Q: What chemical problem does this site on the bacterial YdhG-like domain-containing protein pose?

A: Its strands and loops mix aromatic and other nonpolar side chains with arginines and lysines, so a binder must cover greasy surface while accommodating positive charge. All structures and outcomes here are computed, with no measurement behind them.

Q: The target sequence is: MDESSNRPTTIDEYIATSPPQVRGILEKIRRVIRKVAPDAEETISYRIPAFKLHGILLYFAAFKKHIGVFPPISGDARLERDLARYAGEKGNLRFPLDEPMPYDLIERIAKLRVKQNLEKATKGTKRRRERSQRVRNRPNHGLVGGEVGVLGGALVNLSAPPPNPALQRTRVARR

The starting minibinder is: MIERYKKLLKNGDKKYPYMWMEASQLIEKELKTASPKDKKELEKLLEQAEEKFEDAMNEIFKQ

Computed backbone of the complex, before any changes:
Amino acid sequence: MDESSNRPTTIDEYIATSPPQVRGILEKIRRVIRKVAPDAEETISYRIPAFKLHGILLYFAAFKKHIGVFPPISGDARLERDLARYAGEKGNLRFPLDEPMPYDLIERIAKLRVKQNLEKATKGTKRRRERSQRVRNRPNHGLVGGEVGVLGGALVNLSAPPPNPALQRTRVARR
Amino acid sequence: MIERYKKLLKNGDKKYPYMWMEASQLIEKELKTASPKDKKELEKLLEQAEEKFEDAMNEIFKQ
Repeated sequence: MDESSNRPTTIDEYIATSPPQVRGILEKIRRVIRKVAPDAEETISYRIPAFKLHGILLYFAAFKKHIGVFPPISGDARLERDLARYAGEKGNLRFPLDEPMPYDLIERIAKLRVKQNLEKATKGTKRRRERSQRVRNRPNHGLVGGEVGVLGGALVNLSAPPPNPALQRTRVARR
Repeated sequence: MIERYKKLLKNGDKKYPYMWMEASQLIEKELKTASPKDKKELEKLLEQAEEKFEDAMNEIFKQ
């Protein structure tokens, strides 16, 4: 008999096949991340939930006695200090199931990861544009007859994503 | 089966999160029907397999 039906392909399926006592925790973690990153894509990778927004944001999984969150956190000293009691010897973040789940810390993790992914994506795009303009390396003192096929419009790449989410001016969380 | 899990944990290393997740799931399935004698060893092996999975996941982000 094939038991591959127990290998979830969506976060909904992952939660549904988890032990009943952790389903509420998993759903709330998912909800916290979705609030921080409404445009992130949900997926399953390495058989566990993952979110993607300009690359992997984070993974989370239910283990026997804890929730695991990946990757380890870097680049925010205060958050690292607040997470220190949950970090193992190698930085593995483990949130015990027999303690209150620190959803506020998970939210801060997601916010940091969104910021880091966006910064990397923005810098990568900007560097490509600037590099193509300086290939010739000729000083401006010597005028330069347009030698390199520089069609200004040839690289009009509006690779910036549509600003739809930023358009939402919202005070929806009132009461 | 316990000895096979012990060999896997000893020889399998950081490269394969799939392998460690598979091992964890198989050990949990065996725990459901394990004798009291085997249960203690299987729980220890499960904890080790979970740790190996976590280590493997962290290595992905070091690349």

In the opening round, how do Glu50→Arg, Glu51→Asn and Met57→Leu in the binder's third helix alter the interaction?

A: The predicted interaction is greatly diminished. Glu50 hydrogen-bonds to the backbone of target Lys64, Glu51 grazes target Arg94, and Met57 lies against target Tyr46, Tyr59 and Phe70. The variant has no reliable pose, but reversing a charge beside a lysine and shortening a well-packed side chain are both plausible liabilities.

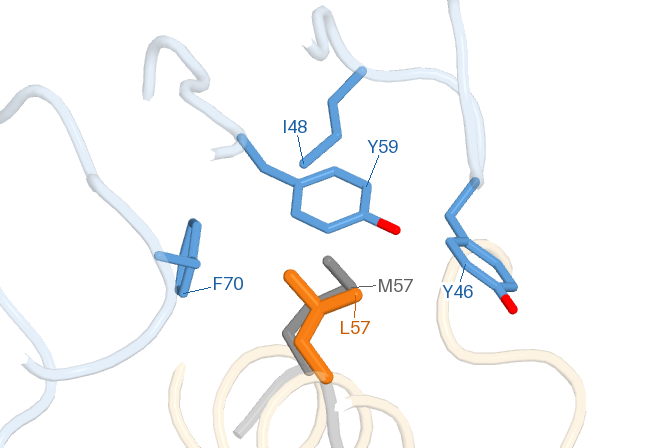
Met57→Leu near target Tyr46, Tyr59 and Phe70, with the old side chain gray, the new one orange and target residues blue. Only one of the repeated predictions is pictured each time, with dashes for its possible hydrogen bonds; the text follows the consensus of the predictions, so the two can differ.

Q: In which direction do Glu54→Asp and Phe61→Ala push binding?

A: Downward, by prediction. Binder Glu54 touches target Phe63 and Phe70, hydrogen-bonds to His66 and forms a salt bridge with Arg94. Binder Phe61 covers target Tyr59 and Pro71. The variant's placement is uncertain, though aspartate may fall short of those partners and alanine offers little surface.

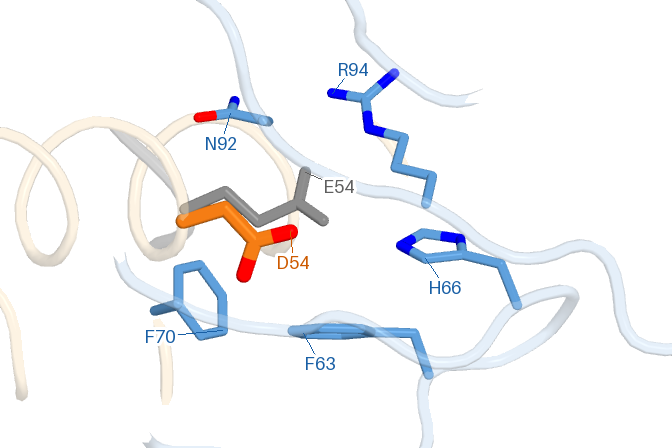
Glu54→Asp, laid onto the earlier pose, near target His66 and Arg94.

Q: Does the Glu54→Ile, Ile60→Met variant bind more tightly than the starting design?

A: No; predicted binding is weaker. Isoleucine cannot make Glu54's polar bonds, and methionine is more flexible than the Ile60 that rests on target Tyr46. With no dependable pose, either explanation is tentative.

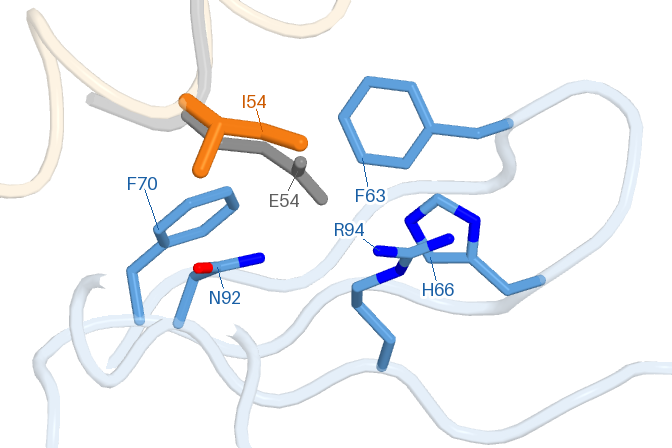
Glu54→Ile near target Phe63, His66 and Arg94.

Q: Do Pro17→Ala and Asn58→Met cost us anything?

A: No, the design gains predicted binding and becomes the current lead. Ala17, in the second helix, touches target Tyr46 as proline did. Met58 gives up a hydrogen bond to target Asn92 but lies along Pro72, Gly91 and Asn92. The pose shifts, and binder Phe61 also reaches target Pro72. Broader coverage of these loops may help, though the two mutations cannot be separated.

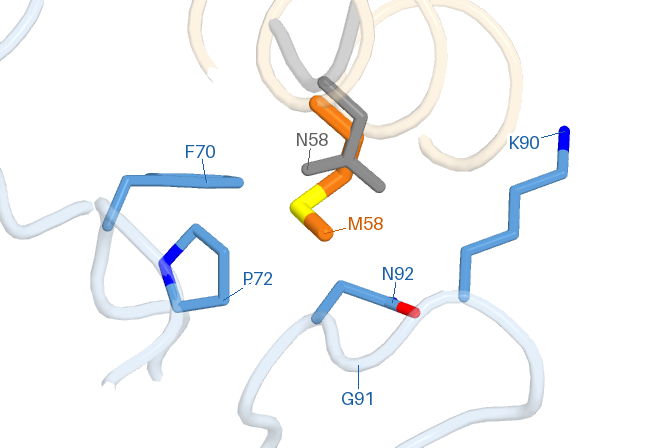
Asn58→Met near target Pro72, Gly91 and Asn92, with the old binder laid onto the new pose.

Q: Is the Tyr18→Gln, Glu22→Tyr variant going to bind worse?

A: No, better in the model, and it takes over as the current lead. Gln18 keeps tyrosine's contacts with target Tyr46 and Arg47. Tyr22 forfeits a salt bridge to target Arg47 but still lies against it and adds target Glu3. The binder repositions, and these contacts do not reveal which mutation helps.

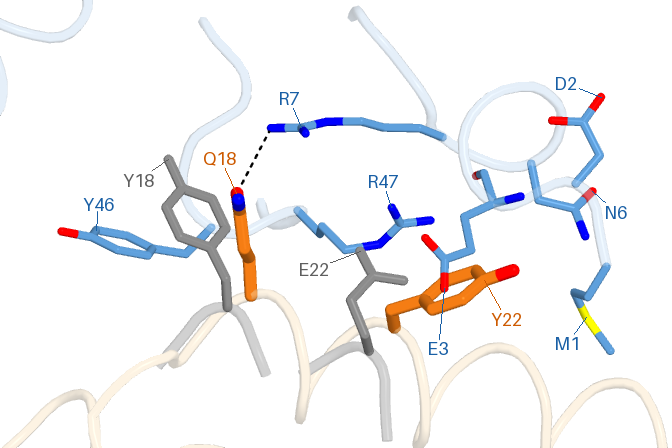
Tyr18→Gln and Glu22→Tyr near target Glu3, Tyr46 and Arg47.

Q: How do Gln25→Arg and Glu54→Leu alter the interaction?

A: It is predicted to diminish. Binder residue 25 trades a hydrogen bond with target Arg47 for one with the backbone of target Thr17. Leu54 touches target Phe70 and Asn92 but loses the polar bonds to His66, Asn92 and Arg94. A new salt bridge from binder Glu51 to target Lys90 apparently fails to compensate.

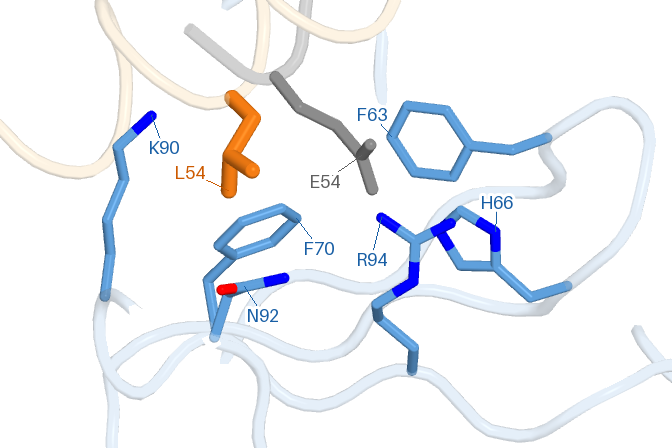
Glu54→Leu near target His66, Phe70, Asn92 and Arg94.

Q: Which way do Ala17→Pro, Tyr22→Glu and Phe61→Leu push binding?

A: Nowhere; predicted binding stays about level, and the current lead stands. Pro17 still meets target Tyr46, and Glu22 forms salt bridges with target Arg7 and Arg47. Leu61 keeps target Tyr59, Phe70 and Pro71 but misses Pro72, while binder Met21 leaves target Ile48 and Phe63. Gains and losses may cancel.

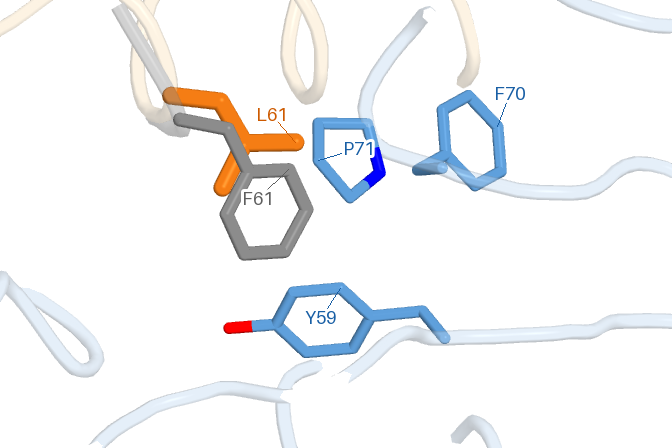
Phe61→Leu near target Tyr59, Phe70 and Pro71, with the old binder laid onto the new pose.

Q: With Leu26→Ile, Leu31→Gln and Phe53→Leu, does it bind more tightly than the current lead?

A: No; modelled binding is weaker. Binder Phe53 spans target Tyr46, Ile48, Phe63 and Phe70, whereas leucine reaches only Phe63. In the second helix, Ile26 loses touch with target Met1 and Gln31 gains a hydrogen bond to target Lys64. The poorly filled hydrophobic patch is the likeliest cause.

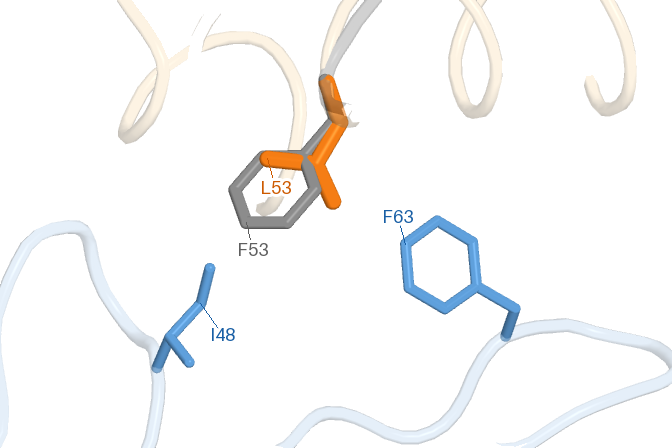
Phe53→Leu near target Ile48 and Phe63, with the old binder laid onto the new pose.

Q: Do Phe61→Leu and Gln63→Leu cost us anything?

A: No cost; predicted binding holds, and the current lead stays. Leu61 again keeps target Tyr59, Phe70 and Pro71 while dropping Pro72. The binder's terminal residue 63 makes no lasting contact in either form. This suggests that position 61 needs nonpolar bulk more than an aromatic ring.

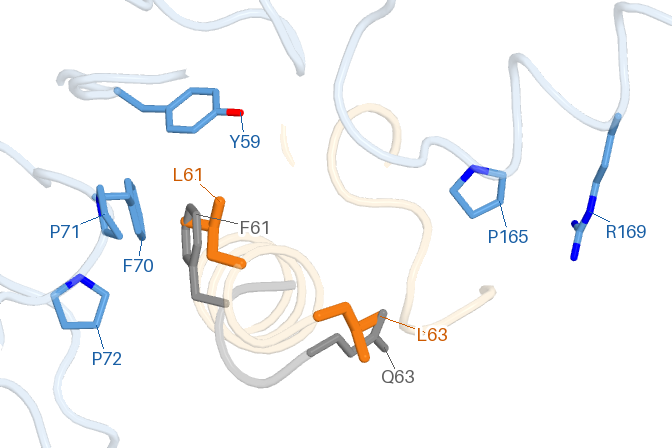
Phe61→Leu and Gln63→Leu, with target Tyr59, Phe70, Pro71 and Pro72.

Q: Is the Gln25→Asn, Leu31→Phe, Glu50→Ala variant going to bind worse?

A: Yes, it is expected to. The shorter Asn25 only brushes target Arg47, where glutamine made a hydrogen bond. Ala50 still touches target Phe63 but cannot bond to the Lys64 backbone. Phe31 gains contact with target Lys64, seemingly too little to offset the lost hydrogen bonds.

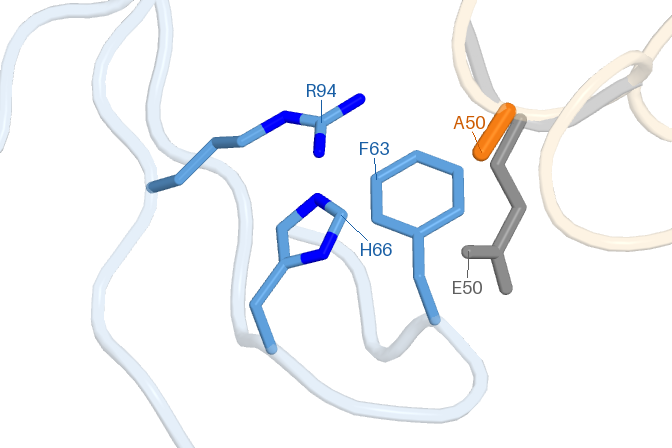
Glu50→Ala near target Phe63, with the old binder laid onto the new pose.

Q: How do Gln18→Lys and Met57→Val change the interaction?

A: The computed interaction is sharply diminished. Lys18 loses target Tyr46 and Arg47, perhaps repelled by the arginine. Val57 keeps target Tyr59 and Phe70 but no longer reaches Tyr46, and its branched side chain suits a helix less well. Both mutations thus release the same target loop, and binder Met21 also slips off target Ile48 and Phe63.

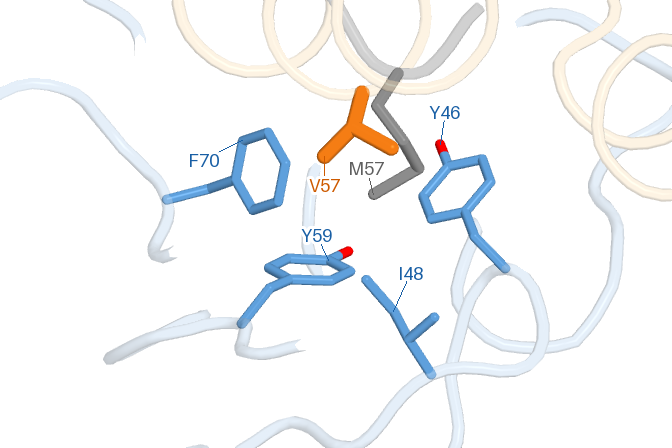
Met57→Val near target Tyr46, Tyr59 and Phe70.

Q: In which direction do Met1→Phe, Glu50→Asp and Gln63→Tyr push binding?

A: Steeply downward in the prediction. Neither end of the binder holds the target steadily, before or after. Asp50 keeps target Phe63 but loses the backbone hydrogen bond to Lys64, and binder Leu46 leaves that lysine too. Reach seems to matter as well as charge, although these contacts may not explain so large a drop.

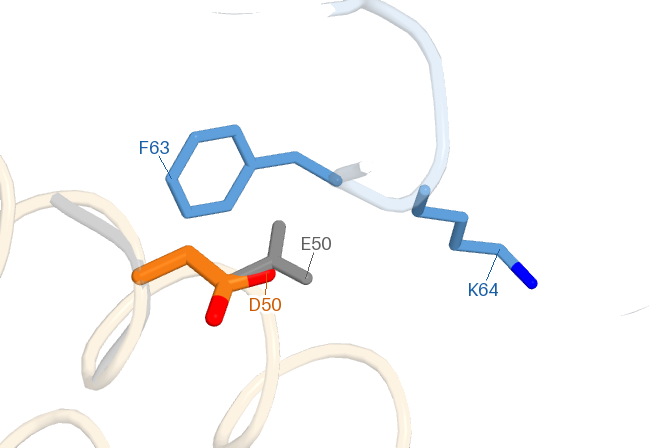
Glu50→Asp near target Phe63 and Lys64, with the old binder laid onto the new pose.

Q: Does the Glu54→Phe, Phe61→Arg, Gln63→Asn variant bind more tightly than the current lead?

A: No; predicted binding is far weaker, and no trustworthy pose emerges. Phenylalanine cannot reproduce Glu54's bonds to target His66, Asn92 and Arg94, and Arg61 would bring charge to a patch of aromatic rings and prolines. Both are likelier culprits than the change at binder Gln63, which had no steady contact.

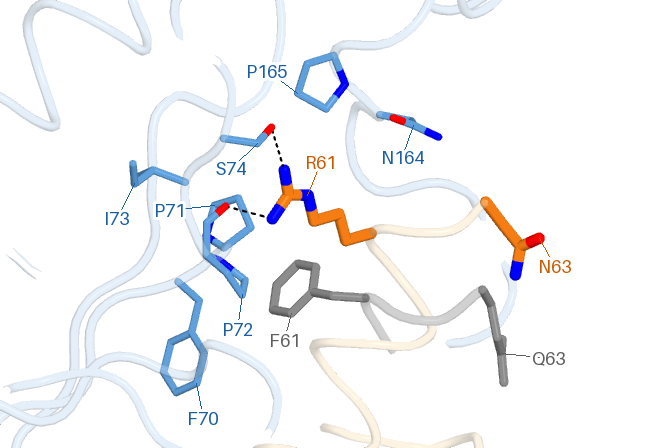
Phe61→Arg and Gln63→Asn, with target Phe70, Pro71 and Pro72.

Q: Do Lys29→His and Phe53→Trp cost us anything?

A: Yes, much predicted binding is lost. Binder Lys29 only skims target Asn6, and histidine makes no steady contact. Trp53 retains target Phe63 but loses Tyr46, Ile48 and Phe70, and binder Ala17 and Met21 shed contacts as the pose moves. Tryptophan may be too bulky where leucine was too small, suggesting a shape that fits phenylalanine.

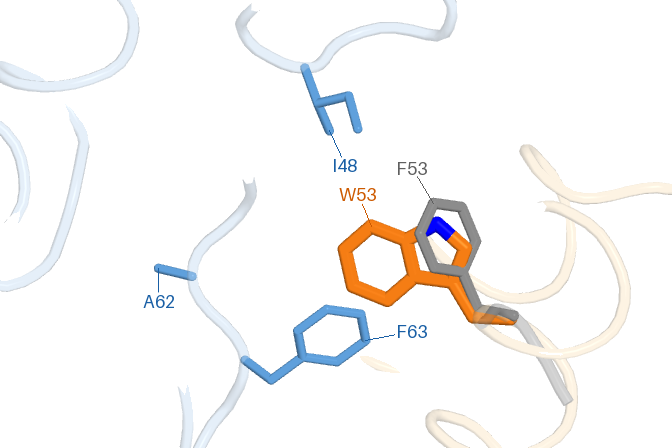
Phe53→Trp near target Ile48 and Phe63, with the old binder laid onto the new pose.

Q: Is the Arg4→Lys, Glu54→Leu variant going to bind worse?

A: Yes, worse by prediction. Arg4, in the binder's first helix, loses only a glancing contact with target Met1. Leu54 preserves packing against target Phe63 and Phe70 but none of the bonds to His66, Asn92 and Arg94. That points to the carboxylate as the valuable part, consistent with every other replacement at 54.

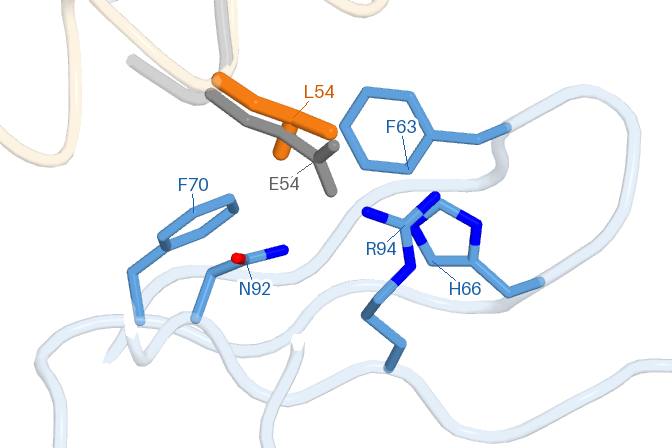
Glu54→Leu near target Phe63, His66, Phe70 and Arg94.

Q: How do Lys7→Glu, Tyr16→Asp and Tyr22→Glu alter the interaction?

A: The predicted interaction is enhanced, making this the current lead. Glu22 gives up target Glu3 and restores the salt bridge to Arg47. Glu7 in the first helix and Asp16 in the following loop make no steady target contact, nor did their predecessors. Extra negative charge may suit this basic site, but Glu22 also appeared in a variant that merely held level, so it cannot take sole credit.

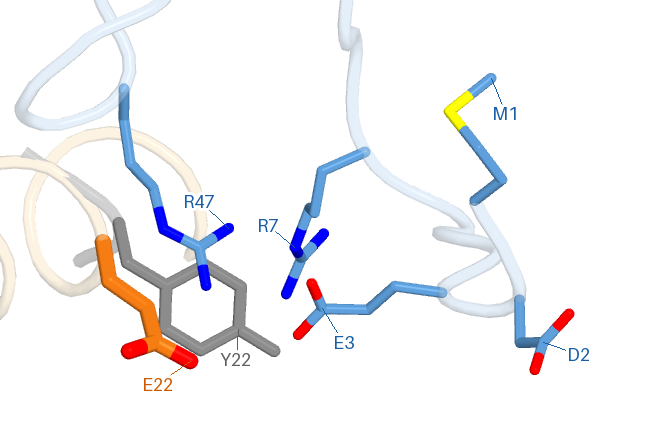
Tyr22→Glu near target Glu3, Arg7 and Arg47.

Q: Which design is best overall?

A: That last one, with a confidently modelled interface and far better predicted binding than the start. It carries Lys7→Glu, Tyr16→Asp, Pro17→Ala, Tyr18→Gln and Asn58→Met, with Glu22 back as it began.

Its sequence is: MIERYKELLKNGDKKDAQMWMEASQLIEKELKTASPKDKKELEKLLEQAEEKFEDAMMEIFKQ

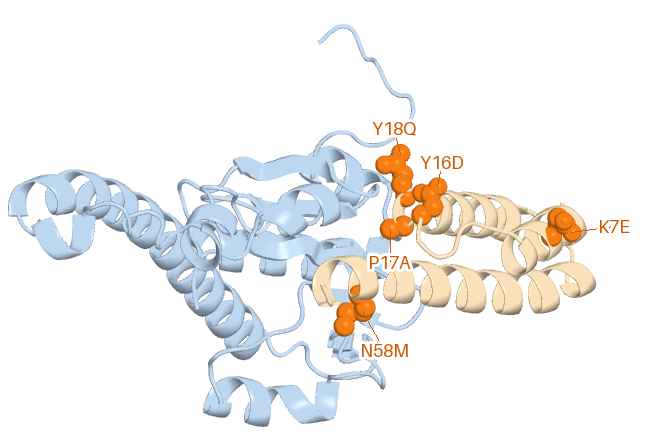
The final complex, with the target pale blue, the binder pale orange and side chains that differ from the start as orange spheres.

Q: What does this target want from a binder?

A: The predictions favor a nonpolar face on the binder's third helix: phenylalanine at 53 over target Tyr46, Ile48, Phe63 and Phe70, methionine at 57 reaching target Tyr46, methionine at 58 along target Pro72, Gly91 and Asn92, and phenylalanine or leucine at 61. They favor full-length glutamates alongside, at 50 for the target's Lys64 backbone and at 54 for its His66 and Arg94, with binder Asp55 pairing with target Lys90. From the second helix, Ala17, Gln18, Met21 and Glu22 cover the target's Tyr46–Arg47 loop.

Since mutations came in groups, the warnings are inferences: avoid shortening or neutralizing the glutamates at 50 and 54, resizing 53, putting shorter branched residues at 57, or adding positive charge at 18, 50 or 61.